The surface that the binder covered on its target, a flavin reductase like domain-containing protein from the Terrabacteria group, was built from strands, helices and the loops around them. It offered exposed strand backbone for hydrogen bonding, flanked by a mixture of hydrophobic, polar and charged side chains.

Target sequence: MELSAFKYGANAVSFIKNEKKYGMICAWAMQADYDKILMLLGAQSITGKNICKGDIIGVSALNEDQQDIVDALGLNHSDDTDKFINIKYTINDSAILIDGASNCMIVEVLDVLHLEGIEEDNLIYGLVKSFTSNDSKKYAL

The starting design was a helical minibinder of 65 residues: SSRLLKRVIEEAIQQAKEQGVDATDEEVKKEVEKLYHGFQHEFLGPLSDEYVIKIVTYAAIKNLQ

Backbone model:
Amino acid sequence: MELSAFKYGANAVSFIKNEKKYGMICAWAMQADYDKILMLLGAQSITGKNICKGDIIGVSALNEDQQDIVDALGLNHSDDTDKFINIKYTINDSAILIDGASNCMIVEVLDVLHLEGIEEDNLIYGLVKSFTSNDSKKYAL
Amino acid sequence: SSRLLKRVIEEAIQQAKEQGVDATDEEVKKEVEKLYHGFQHEFLGPLSDEYVIKIVTYAAIKNLQ
């Protein structure tokens, strides 16, 4: 039986790099300070492989009515067709922000960590440069 | 795991028939396999088997309509 210790949401990690849009869903995320977040992106993640220290990325905490966003970003490979084609979003520099999400964050990647026991995974340590919020109820796994 | 993938395929075939989706079992299987592959790479978290079956089945049916 696998441990599932916490309640988890669904967060879109999304950005433009080299004129290509990337997006995925991360549930293994936490807020480490008022302006710091940690997000675990797996070794096989095409989106996660394209995140480097210094990058500006979008992170959107999705709401309970955004199952279609979860599906589009979480079930389609970033190397395939444009997975954003039916998604409403806003671009700020390289950050993609999902319209209507409970929180939309512009995040600077401070480090990409490879911790003992999960050395192959990309643990993204980010600074929240700015954010917007609304009163929608967060998506729950 | 290949066991979970088989469960998703079986559920999607059943749901496609119940909903009258105009797709063969093989077409349903191929759509599920595509989505499952994307899921393994683009959705990271502590996901229960029941959640995975539900979300991939729903998406496959939607895509085949």

All structures and binding changes were computed, using a structure prediction model and its score for the interface, and none was measured experimentally.

At the start, binder residues E42 and L44, at the end of helix 2 and in the following loop, made backbone hydrogen bonds to target I25, with L44 also bonding to target A27. On one side, binder L35 and F39 rested against target L75. On the other, binder P46 met target Y8 and W28, while binder L47 and Y51 covered target L141.

The first candidate, P46V, was predicted to be deleterious. The proline had nestled from the binder's loop against the aromatic rings of target Y8 and W28, and with valine the binder could not be placed reliably. Valine is also small and hydrophobic, but lacks the ring that restrains the backbone, which may have shaped this loop.

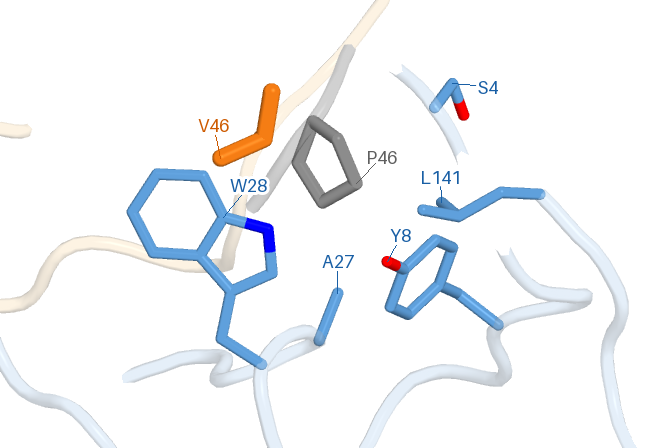
P46V is overlaid on the earlier pose near target Y8 and W28, with the old side chain gray, the new one orange and target residues blue. The close-ups each come from a single predicted structure, whose polar contacts are dashed; the text goes by what most predictions agree on, which may be fewer bonds.

H37Y, in helix 2, was predicted to be neutral. Tyrosine leaned on target H77 just as histidine had, suggesting that either flat ring could supply this contact. The starting design was retained.

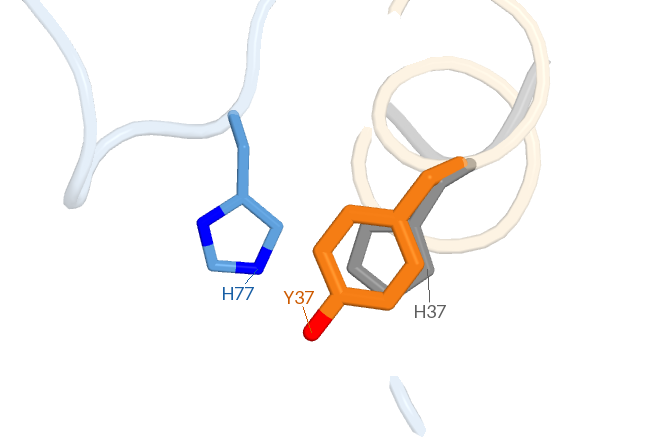
H37Y is shown beside target H77.

With P46Y, the modelled interaction became much weaker. Proline's fit against target Y8 and W28 gave way to an uncertain binding position. An aromatic side chain can pair well with other aromatics, but here it probably could not replace proline's compact, rigid shape.

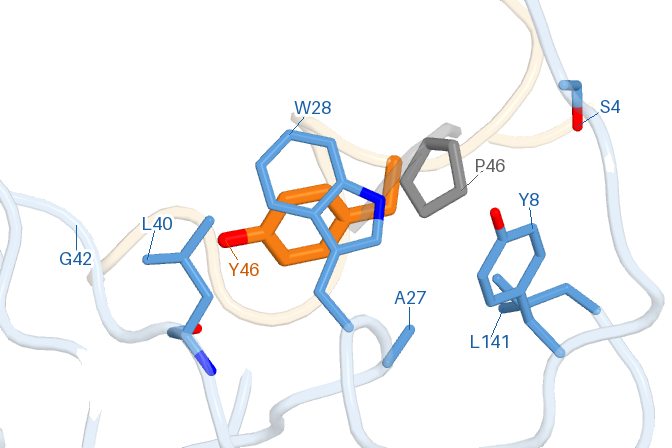
P46Y is overlaid on the earlier pose among target Y8, A27, W28 and L141.

G38N, in helix 2, was expected to give a stronger binder. Glycine had only grazed the target from G74 to H77, whereas asparagine lay against target L75 and hydrogen bonded to its backbone. Binder E42 also reached target N76, although it lost a hydrogen bond to target T47, and binder H41 left target H77. The short amide plausibly helped by fastening the helix to the target loop. This became the best design so far.

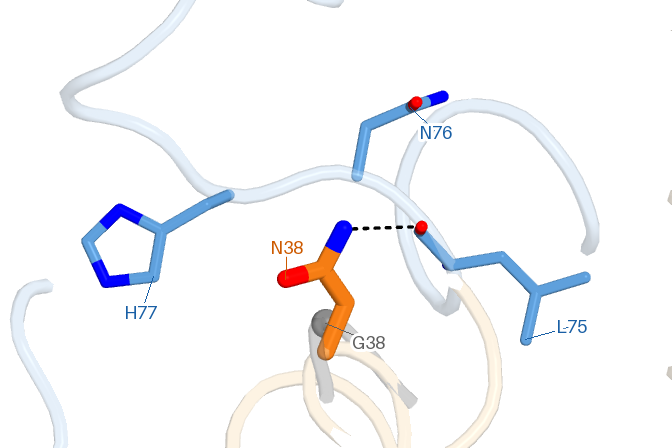
G38N is shown with target L75, N76 and H77.

On that background, F39G was predicted to be strongly deleterious. Phenylalanine in helix 2 had covered target L75, and without it no dependable complex emerged. Glycine removes the hydrophobic side chain and also tends to destabilize helices, so either effect could have contributed.

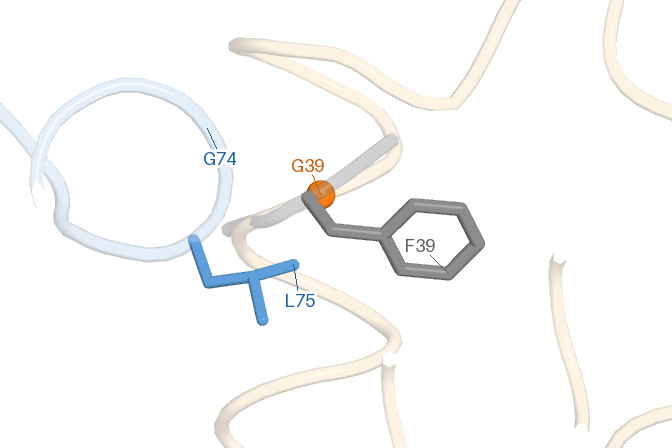
F39G is shown next to target G74 and L75.

The candidate carrying P46F was far inferior by the score. In the best design so far, the proline touched target Y8, A27, W28 and L141, while the phenylalanine variant had no well-defined placement. Together with valine and tyrosine, this suggested that hydrophobicity alone was insufficient and that proline's geometry mattered.

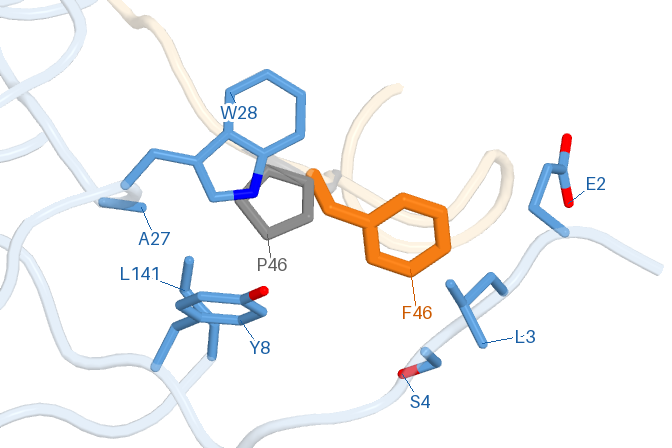
P46F is shown with target residues including Y8, A27, W28 and L141.

L35F left the modelled interaction about the same. Leucine in helix 2 now only brushed target L75, and the larger phenylalanine made fuller contact. Binder H41 gained a backbone hydrogen bond to target S45, while binder P46 lost touch with target A27. These shifts brought no evident net benefit, and leucine stayed.

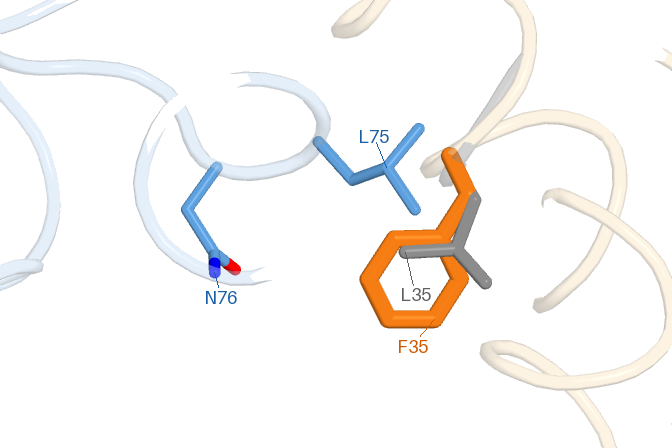
L35F is shown near target L75 and N76.

A59L, in helix 3, was expected to hurt greatly. Alanine had made only glancing contact with target L75, and leucine left the binder without a reliable position. A light contact need not mean there is room to fill: the larger side chain may have crowded the target loop or the binder's own helices.

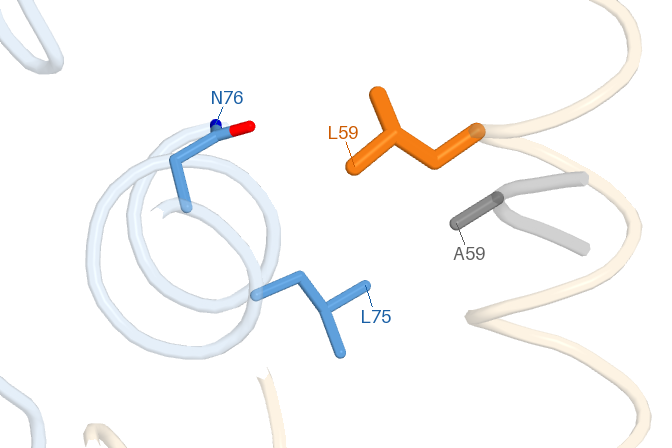
A59L is shown alongside target L75 and N76.

E42L+F43V was expected to be a much weaker binder. Besides its backbone bond to target I25, binder E42 had formed a salt bridge with target K83, while binder F43 sat against target I25, V70 and G74. The double mutant could not be positioned with confidence. Leucine cannot pair with a positive charge, and valine fills less space than phenylalanine, but their separate costs were unresolved.

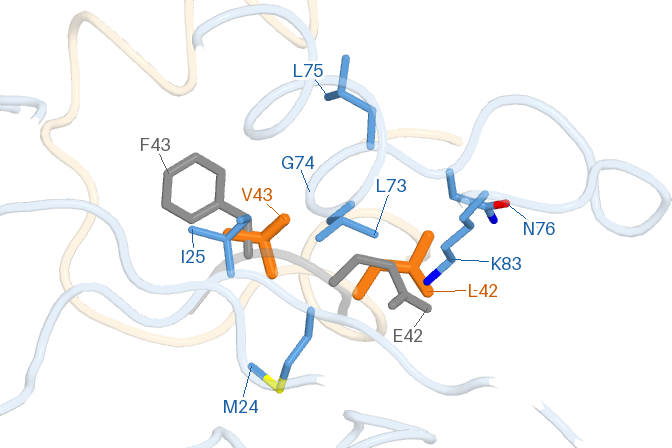
E42L+F43V is shown with target residues including I25, G74 and K83.

L44H, in the binder's loop, was predicted to be beneficial. Histidine preserved the backbone hydrogen bonds to target I25 and A27 and the contacts with target W28, L40 and L41, and added a hydrogen bond to target D121. A site bordered by an acidic group may have been a poor home for a bulky, wholly nonpolar leucine. The mutation was carried forward with G38N.

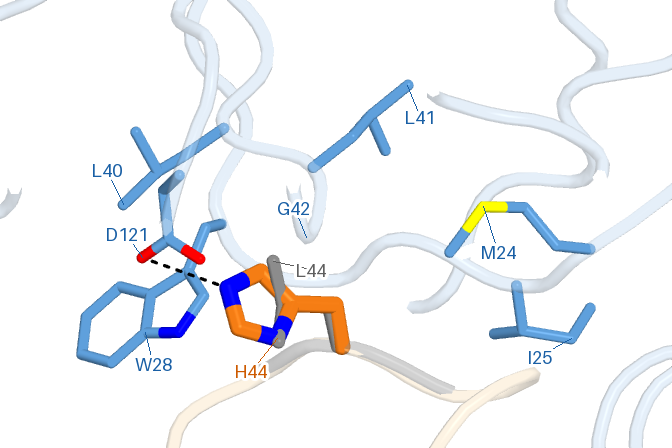
L44H is shown among target I25, W28, L40, L41 and D121.

With F39M+Y58R, the modelled interaction became much stronger. Methionine kept phenylalanine's contact with target L75. In helix 3, tyrosine had scarcely reached target Q67 and D71, whereas arginine settled against Q67. Flexible methionine may have fitted the leucine better, and a positive charge may have suited the neighborhood of acidic D71, but neither mutation could be credited alone. Both joined the best design so far.

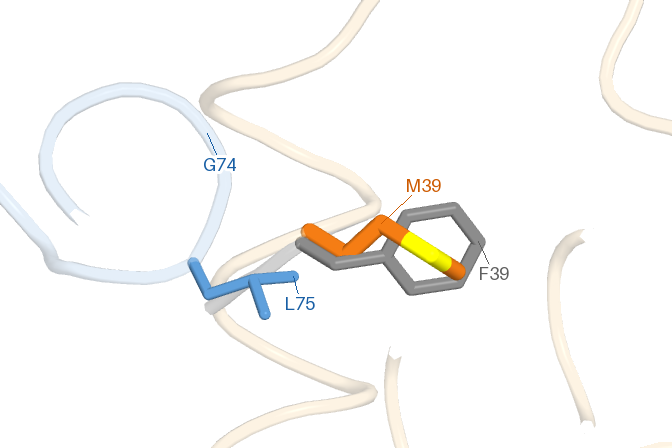
F39M is shown beside target G74 and L75.

H41D, in helix 2, was about equal by the score. Histidine had touched target Q44, while aspartate instead contacted and hydrogen bonded to target H77. Binder N38 and E42 gained hydrogen bonds to target H77 and T47, respectively, and binder P46 lost target A27. New polar bonds must repay the cost of shedding water, which might explain the lack of gain. Histidine was kept.

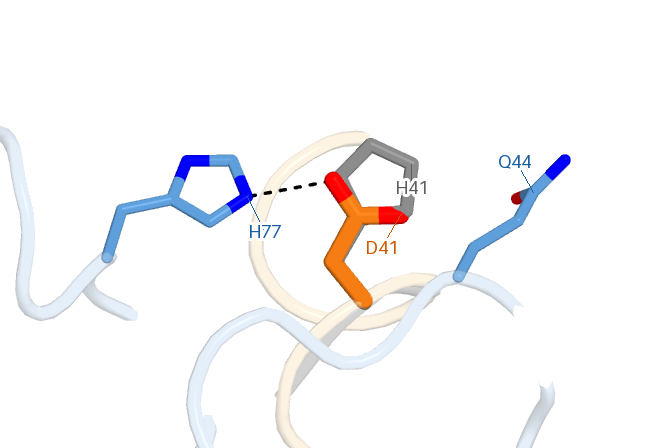
H41D is shown with target Q44 and H77.

N38K+Y51F was predicted to be highly deleterious. Lysine formed a salt bridge with target D80 but gave up asparagine's hydrogen bond to the backbone of target L75. In helix 3, phenylalanine still lay against target Y139 and L141, but lacked the hydroxyl that had bonded to Y139. Although other contacts appeared, losing one or both hydrogen bonds may have outweighed them.

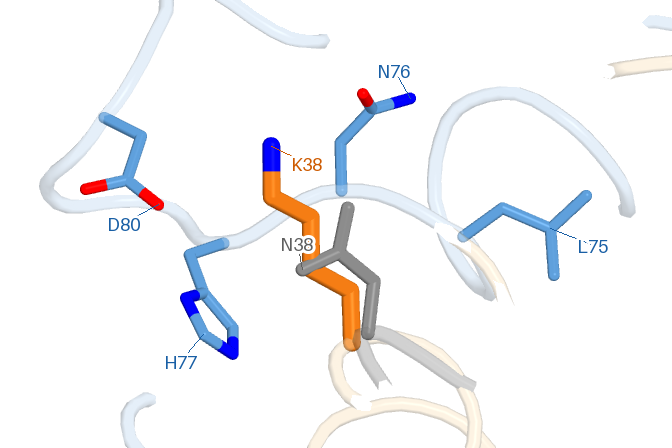
N38K is shown near target L75, N76, H77 and D80.

L35I+R58K was expected neither to help nor to hurt, and was not adopted. Isoleucine made fuller contact with target L75, while lysine lost arginine's contact with target Q67. Either the effects offset each other, or that contact mattered little when the positive charge remained.

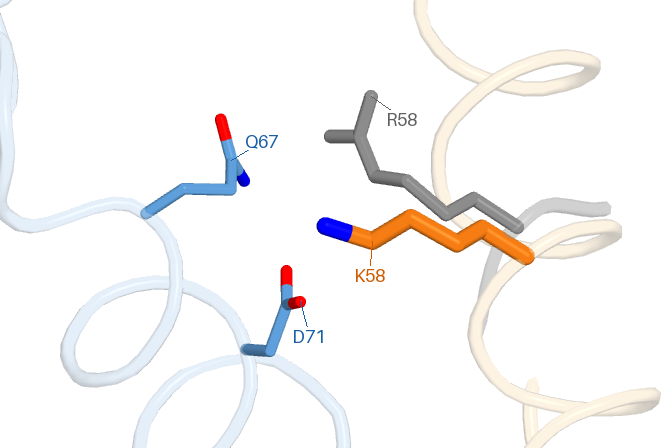
R58K is shown with target Q67 and D71.

Q14K, in helix 1, made no appreciable difference to the modelled interaction. Neither glutamine nor lysine touched the target consistently, as suited a position away from the interface, and glutamine was retained.

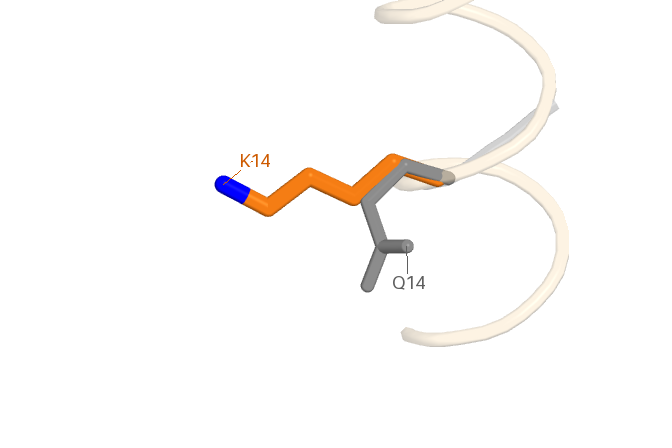
Q14K is shown with no target residue close enough to be drawn.

H44G was predicted to be neutral. Glycine gave up histidine's contacts with target W28, L40, L41, G42 and D121, yet kept the backbone hydrogen bonds to target I25 and A27. The backbone therefore seemed to do the main work here, and the earlier gain from L44H may have owed more to removing leucine than to bonding with D121. Histidine remained in place.

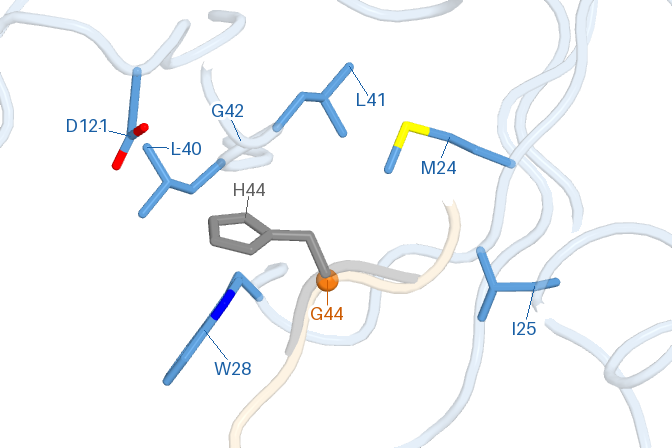
H44G is shown among target I25, W28, L40, L41 and D121.

L35K+R58E was inferior by the score. Lysine contacted target L75 and hydrogen bonded to target N76, while glutamate lost arginine's hold on target Q67. Binder H41 and E42 gained hydrogen bonds to the target backbone, so the contacts alone did not readily explain the decline. Repulsion between glutamate and target D71 was one possibility, though a cost from the lysine could not be excluded.

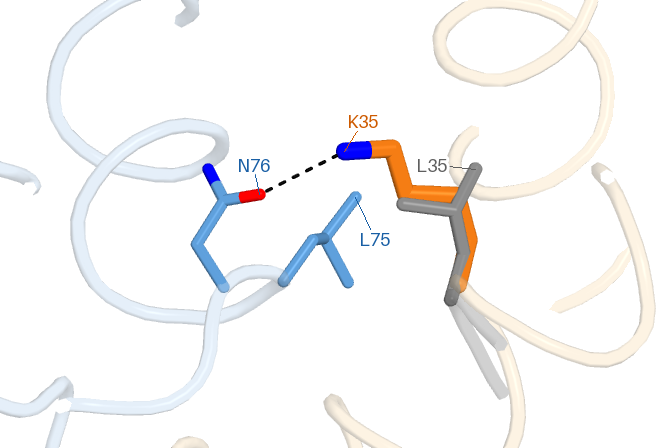
L35K is shown next to target L75 and N76.

The best design overall carried G38N+F39M+L44H+Y58R and was expected to be a much stronger binder than the start.

Its sequence was: SSRLLKRVIEEAIQQAKEQGVDATDEEVKKEVEKLYHNMQHEFHGPLSDEYVIKIVTRAAIKNLQ

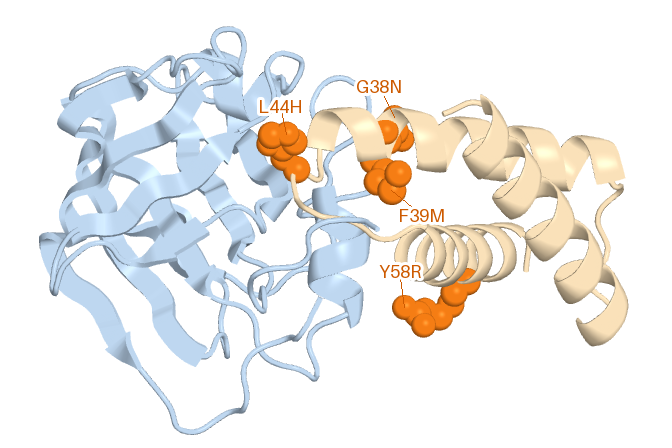
The final complex is shown with the target pale blue, the binder pale orange and the side chains that differ from the start as orange spheres.

For this target, the predictions favored a binder that paired its backbone at positions 42 and 44 with target I25 and A27. Histidine or glycine served at 44, whereas position 46 called for proline against target Y8 and W28. Glutamate at 42, facing target K83, and phenylalanine at 43, against target I25 and V70, were best kept, although they were tested only together. Around target L75, the preferred binder had a hydrogen-bonding asparagine at 38, a substantial hydrophobic side chain such as methionine at 39, and a small alanine at 59. Paired mutations also supported, less directly, tyrosine at 51 for bonding to target Y139 and a positive side chain at 58.

Binder positions 14, 37 and 41 tolerated the replacements tried, and 35 accepted other hydrophobic residues. The predictions argued against replacing the proline, stripping the side chain from 39 or enlarging 59. They also disfavored the paired mutations that removed the hydrogen bonds at 38 and 51 or put lysine at 35 with an acid at 58, even when new contacts appeared in exchange.